# Exploring a minibinder's interface with a disulfide oxidoreductase

The target is a disulfide oxidoreductase from Bacillales.

Target sequence: MSQSHPVIEVFGADIICASCVNAPSSKDTYEWLQAAISRKYPEQPFTIRYIDIEGVIDNERDQDYANRIQEDEFFYPLVLVNDEVVGEGYVQIKPVFTALESAGFVPTEE

Starting minibinder: RRRRELKRLRYELYQRVERRFPPYYELEARLRRRGASAREIEREFIEMEEEMERIVEREMRELLQ

In silico complex, binder last:
């Protein structure tokens, strides 16, 4: 199977929190990140996945990261690009873009 | 163990600082209404991220004194 596409993963939790009315969710971060990547790198395929650390997880690798977040080894939202952590506890676009360009993405001039 | 607590403190501070800034989607929408290009929008995001980091670094030093 030929897989040269970068893989971006966002591990997060959707917290129902009355005192957090205006806080962005991990899923909002995932959706915004997907749009930002698509805009900067048009027509360059990538895979992006959202993993709910409190949900049902069906593979050992994702479960391991979810467990480590639950044990305070990592803080969500946790963002990986090609198995490398580029964001933890908060997400910034620059580390994500840097990792994608290291993997061969070429930014648009627009 | 102490490293984990400092890490948690820093992330909690970052989250508080982040609330002083617009969410990315809101900033993007404002910039698009002004006619900003995708490149200008990205620059503004990065500048915002750098400012947040500067504030967090300063406030962490103050907390640890």
């Amino acid at each position: 199977m030929s897989q040269s596409h970068p893989v971006i993963e966002v591990f997060g939790a959707d917290i129902i929190c009355a005192s957090c009315v205006n806080a962005p969710s991990s899923k909002d971060t995932y959706e915004w990140l997907q749009a930002a990547i698509s805009r900067k790198y048009p027509e360059q395929p990538f895979t992006i996945r959202y993993i709910d650390i409190e949900g049902v997880i069906d593979n050992e690798r994702d479960q391991d990261y979810a467990n480590r977040i639950q044990e305070d080894e990592f803080f969500y939202p946790l963002v990986l690009v090609n198995d490398e952590v580029v964001g933890e506890g908060y997400v910034q676009i620059k580390p994500v873009f840097t990792a994608l360009e290291s993997a061969g993405f070429v930014p648009t001039e627009e | 163990r102490r490293r984990r607590e400092l890490k948690r403190l820093r992330y909690e501070l970052y989250q508080r600082v982040e609330r002083r800034f617009p969410p990315y989607y809101e900033l993007e929408a404002r910039l698009r209404r002004r006619g900003a290009s995708a490149r200008e929008i990205e620059r503004e995001f990065i500048e915002m991220e750098e400012e947040m980091e500067r504030i967090v670094e300063r406030e962490m030093r103050e907390l640890l004194q």

All structures and outcomes here come from a computational model, so they are plausible predictions that no measurement has confirmed.

## Candidate 1: E42D/E49K/E53Q

Q: On the binder's third helix, E42 forms a salt bridge with target K40 and touches F97. Binder E49 hydrogen-bonds to the target's I93 backbone, and binder E53 to target Y90 and Q92. What happens when all three change?

A: Predicted binding is weaker, and the starting sequence remains the working design. The binder sits differently, with D42 against target A35, K49 against target W32 and Q53 bonded to target Y90. Losing several polar anchors together probably explains the shift.

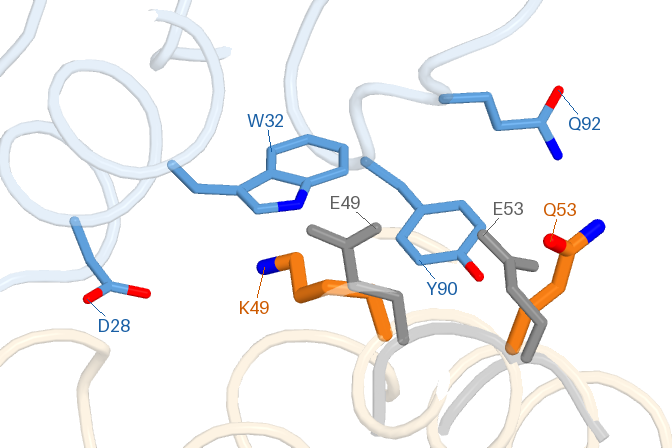
E53Q and E49K near target D28, W32, Y90 and Q92, with the old binder overlaid on the new pose, old side chains gray, new ones orange and target residues blue. These views use one predicted model apiece and draw its polar contacts as dashes; the description keeps to bonds found in a majority of the models.

## Candidate 2: F45S

Q: Binder F45, on the third helix, rests against the target's hydrophobic W32 and I93. How does a small, polar serine compare?

A: Predicted binding is about the same, and the mutation is not kept. Serine hardly reaches either residue. New contacts elsewhere, including binder Y25 with target D28, may compensate, although two hydrogen bonds also disappear.

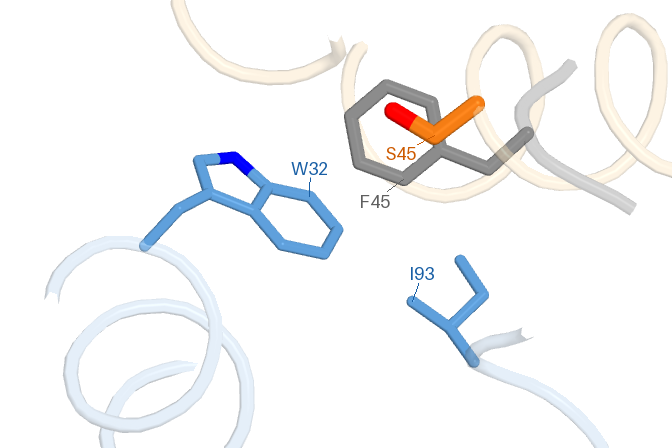
F45S beside target W32 and I93.

## Candidate 3: Y11H/E53N

Q: Y11, on the binder's first helix, touches target F75, E88, G89 and Y90 and hydrogen-bonds to E88. Binder E53 bonds to target Y90 and Q92. What does shortening both do?

A: It gives a better predicted binder, which becomes the working design. H11 keeps the same neighbors except target E88, against which binder K7 now packs. N53 bonds only to target Q92. Smaller side chains may fit more comfortably around target Y90, but neither mutation can be credited alone.

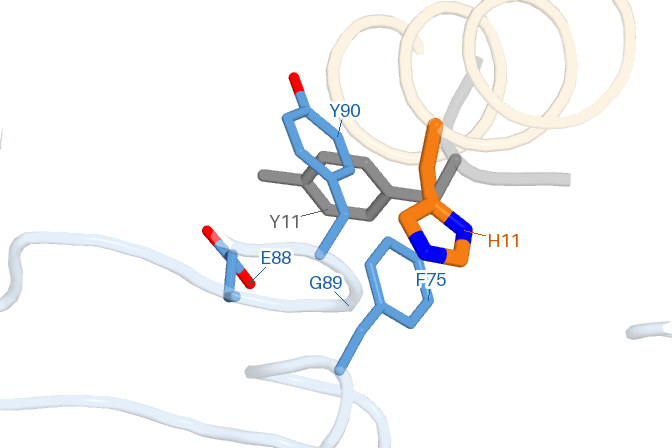
Y11H among target F75, E88, G89 and Y90.

## Candidate 4: Y24H

Q: Y24, on the binder's second helix, leans on target W32. Does a smaller aromatic ring make a difference?

A: Predicted binding is stronger, so H24 is carried forward. Histidine still meets target W32, and neighboring binder Y25 gains a contact with target D28. The compact ring may let this helix settle more favorably.

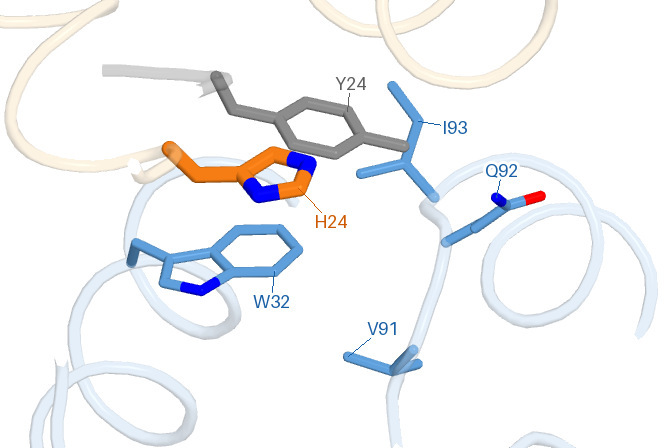
Y24H with target W32, V91, Q92 and I93.

## Candidate 5: H24Y/I46E

Q: Binder H24 touches target W32, while I46, on the third helix, lies against target I93 and K94. What follows from restoring tyrosine and making position 46 acidic?

A: The result is a far poorer predicted binder, and both mutations are dropped. Y24 keeps the W32 contact, but binder Y25 leaves target D28. E46 touches target K94 and loses I93. Undoing the previous gain probably contributes, and a charge beside a hydrophobic residue may add to the cost.

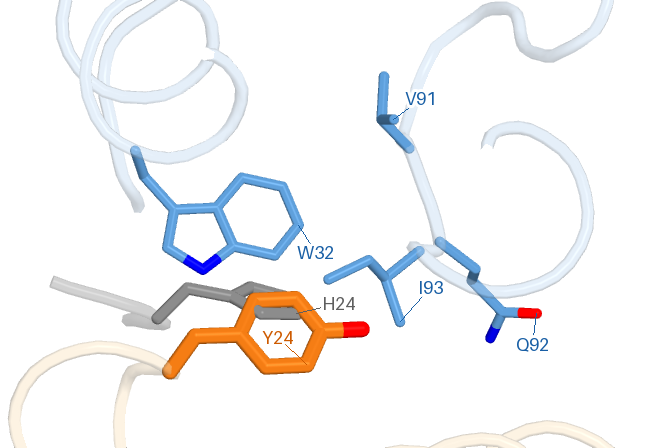
H24Y with target W32, V91, Q92 and I93.

## Candidate 6: H24M

Q: How does flexible methionine compare with the ring of binder H24 against target W32?

A: Predicted binding is much weaker, so histidine stays. M24 still touches target W32, but the contact between binder Y25 and target D28 goes. Simply reaching the tryptophan seems insufficient, and histidine's shape or polarity may matter.

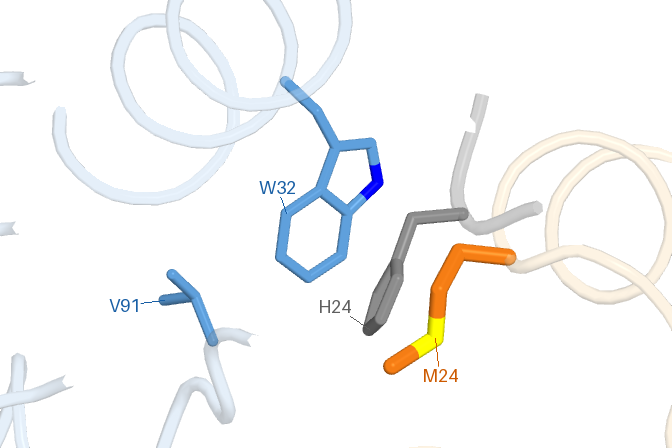
H24M near target W32 and V91.

## Candidate 7: F45M

Q: Binder F45 lies against target W32 and I93. What if it stays hydrophobic but gives up its ring?

A: This is a much poorer predicted binder and is set aside. M45 keeps both partners, while binder Y25 loses target D28 and binder A38 loses target R39. Since serine is tolerated here, ring loss alone cannot explain the result, and the local contacts offer no clear answer.

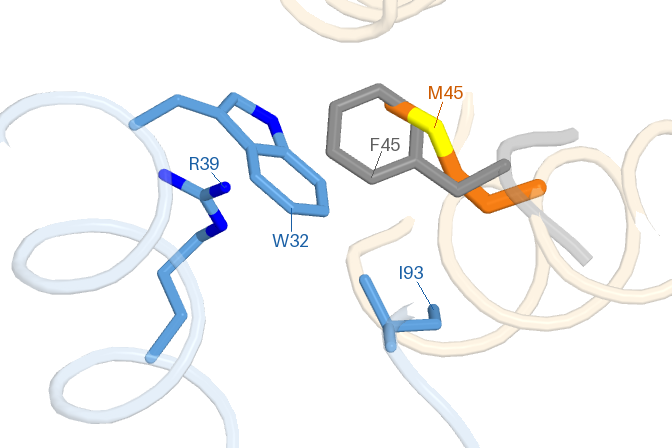
F45M among target W32, R39 and I93.

## Candidate 8: R8H/Y14G/F45L

Q: On the binder's first helix, R8 touches target F75, and Y14 touches target Y90 and hydrogen-bonds to Q92. Binder F45 meets target W32 and I93. How do histidine, glycine and leucine fare in their places?

A: Predicted binding weakens, leaving the working design unchanged. H8 adds a bond to the target's D72 backbone and L45 keeps both partners, but G14 has no lasting contact. Glycine may destabilize the helix, though its effect is not isolated.

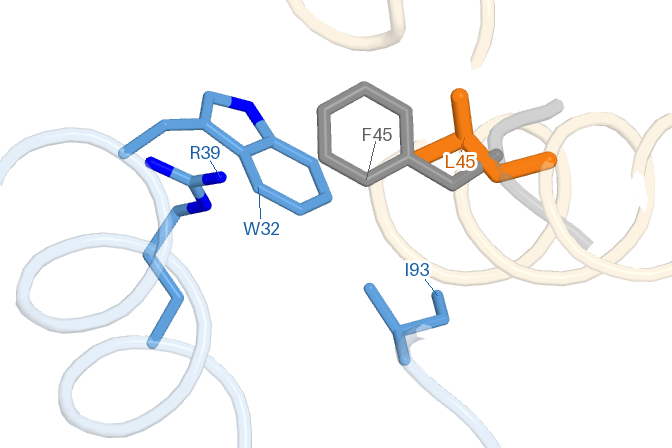
F45L among target W32, R39 and I93.

## Candidate 9: H11Y/F45Y

Q: Binder H11 touches target F75 and G89, and binder F45 touches target W32 and I93. What does tyrosine at both positions bring?

A: Predicted binding is far weaker, and neither mutation is kept. Y11 loses target F75, while Y45 still touches target I93 but trades packing against W32 for a hydrogen bond. The hydroxyl may crowd this site, or the reversal at position 11 may be responsible.

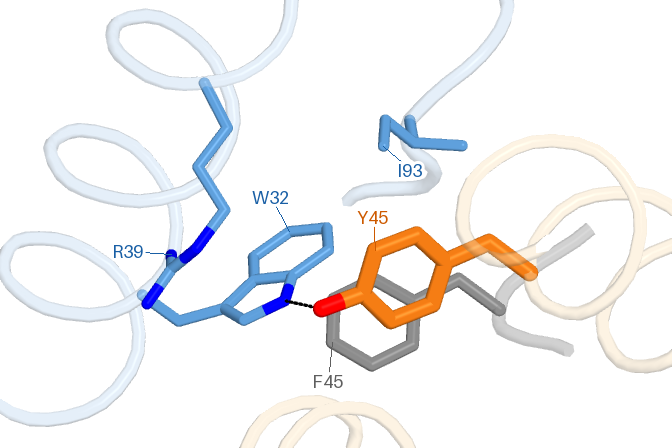
F45Y among target W32, R39 and I93.

## Candidate 10: E28H

Q: E28, on the binder's second helix, forms a salt bridge with target R39. What happens with histidine there?

A: The candidate is a far poorer predicted binder, so E28 remains. H28 scarcely reaches the arginine, and binder I46 loses target K94. A mostly neutral histidine probably cannot replace glutamate's attraction to the positive charge.

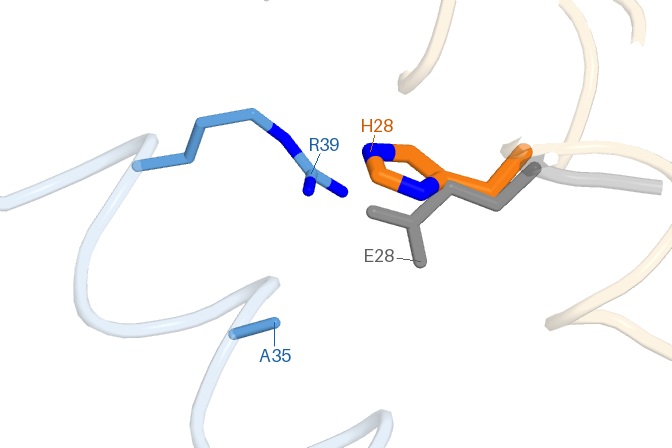
E28H near target A35 and R39.

## Candidate 11: Y14E

Q: Binder Y14 rests on target Y90 and hydrogen-bonds to Q92. What is the effect of exchanging it for glutamate?

A: Predicted binding strengthens, and E14 joins the working design. It makes no persistent target contact itself, but binder E18, H24 and E49 all gain contacts with target Y90. Removing the bulky ring may let them close in, while glutamate, unlike glycine, suits a helix.

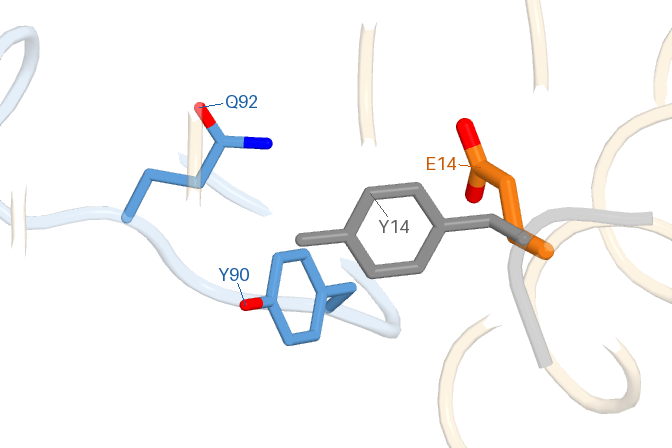
Y14E beside target Y90 and Q92.

## Candidate 12: K7Y/F45Q/E49Q

Q: K7, on the binder's first helix, pairs with target E88, bonds to the E73 backbone and touches F75. Binder F45 meets target W32 and I93, and binder E49 meets target Y90, Q92 and the I93 backbone. How does replacing all three turn out?

A: It yields a poorer predicted binder, which is not retained. Q45 bonds to target R39, and Q49 adds bonds to target Y90 and the V91 backbone, but Y7 keeps only target F75. The new hydrogen bonds apparently do not repay the lost salt bridge and hydrophobic packing.

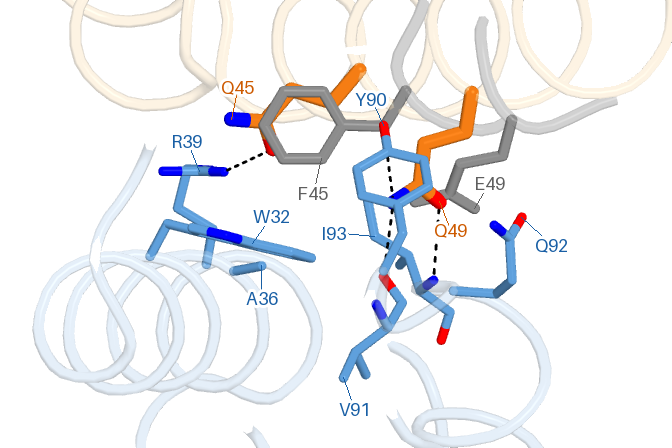
E49Q and F45Q with target W32, A36, R39, Y90, V91, Q92 and I93.

## Candidate 13: R4I/E28R

Q: R4, on the binder's first helix, bonds to the target's E71 backbone and touches E73. Binder E28 pairs with target R39. What if one charge is removed and the other reversed?

A: Predicted binding is much weaker, and the working design stands. I4 has no stable contact, and R28 only grazes target W32. As with E28H, the broken salt bridge is a likely cause, perhaps compounded by charge repulsion and the loss of R4.

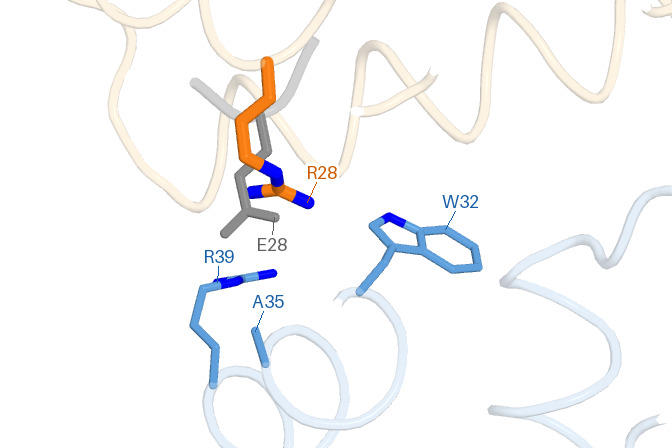
E28R near target W32, A35 and R39.

## Candidate 14: K7I/R8V/R39M

Q: Binder K7 and R8 form salt bridges with target E88 and D72, respectively. The binder's own R39, on the third helix, touches target E110. How do three hydrophobic replacements perform?

A: They make a poorer predicted binder and are discarded. I7 touches target F75, V8 just brushes it, and M39 stays against target E110. Both salt bridges vanish, suggesting that this acidic stretch prefers positive partners.

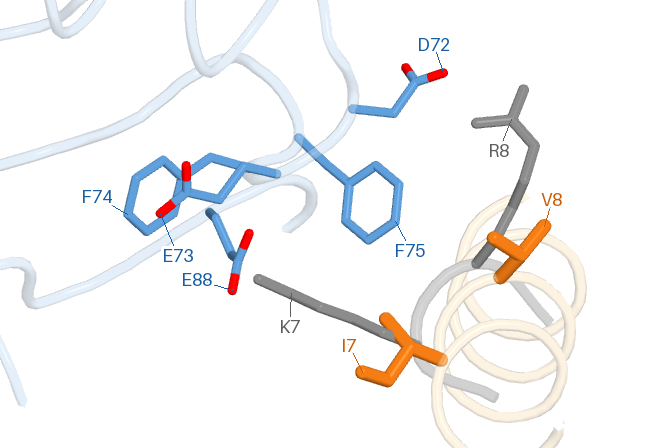
K7I and R8V with target D72, E73, F74, F75 and E88.

## Candidate 15: H24V/R39Y

Q: Binder H24 now touches both W32 and Y90 on the target, and binder R39 touches target E110. What do valine and tyrosine change?

A: Predicted binding becomes far weaker, so neither is adopted. V24 reaches only target W32, Y39 has no regular partner, and binder P23 and Y25 lose their target contacts. Short, branched valine may unsettle the start of the second helix, though Y39 could contribute.

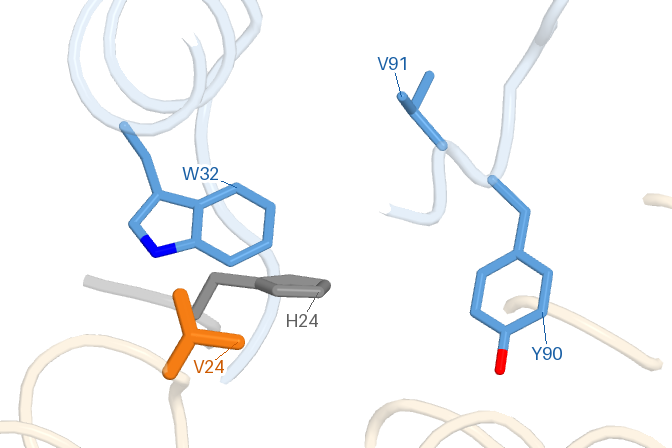
H24V near target W32, Y90 and V91.

## Candidate 16: R2S/A38D/E42N

Q: Binder R2, in the opening loop, has no consistent target contact. On the third helix, A38 touches target R39, while E42 pairs with target K40 and touches F97. What comes of changing these together?

A: This is a better predicted binder, and all three mutations enter the working design. S2 remains unengaged, and D38 lies against target R39. N42 hydrogen-bonds to target R39 and the A36 backbone and touches I93. Added negative charge and hydrogen bonding around the arginine plausibly outweigh the lost salt bridge.

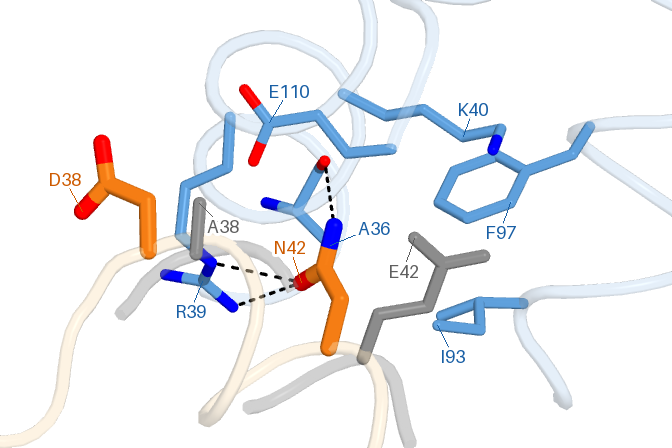
E42N and A38D with target A36, R39, K40, I93, F97 and E110.

## Candidate 17: P23L/H24I/R39N

Q: Binder P23, in a loop, touches target P24, and binder H24 meets target W32 and Y90. Binder R39 bonds to the target's E110 backbone. How do leucine, isoleucine and asparagine compare?

A: Predicted binding is much weaker, and the mutations are left out. L23 moves to target N22, I24 loses target Y90, and N39 touches target E110 without the bond. The result fits the other replacements of H24, although the three effects cannot be separated.

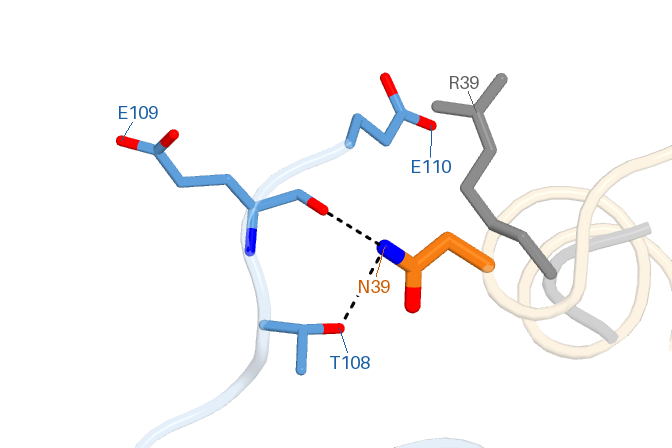
Binder R39N near target T108, E109 and E110.

## The final design

The best design is candidate 16, a far better predicted binder than the start, with a confidently modelled interface. It carries R2S/Y11H/Y14E/Y24H/A38D/E42N/E53N.

Final sequence: RSRRELKRLRHELEQRVERRFPPHYELEARLRRRGASDREINREFIEMEEEMNRIVEREMRELLQ

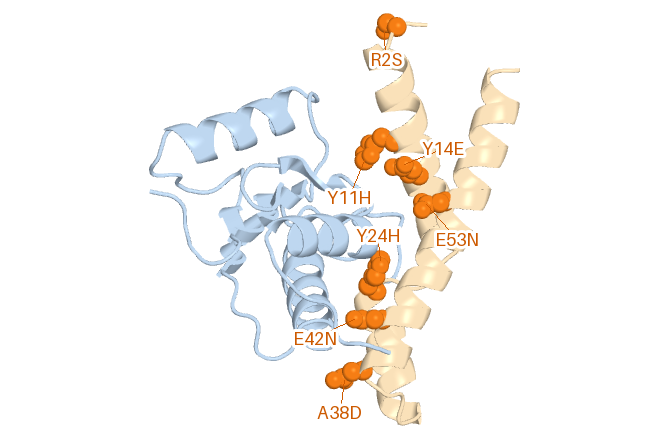
The final complex, with the target pale blue, the binder pale orange and side chains that differ from the start as orange spheres.

## What this target wants from a binder

The predictions favor acidic and polar partners around target R39. Binder E28 has the clearest support, while D38 and N42 are supported only as part of a combined change. Opposite the target's acidic E71, D72, E73 and E88, they favor keeping the binder's positive R4, K7 and R8 over uncharged replacements, again judging from grouped mutations.

Against target W32 and Y90, histidine is preferred at binder position 24, and every candidate that replaces it is a much poorer predicted binder. Near target Y90, the model favors less bulk: glutamate over tyrosine at binder position 14, and H11 together with N53. Binder F45 and I46 supply hydrophobic contact with target I93, while binder E49 bonds to its backbone. Position 45 follows no simple rule, since serine is tolerated and methionine is not.

The predictions argue against removing the negative charge at binder position 28 or putting an aliphatic side chain at 24. More tentatively, they disfavor glycine at 14 and glutamate at 46. They also warn against judging a side chain only by its own contacts, because predicted binding can strengthen when one residue lets go and others engage the target.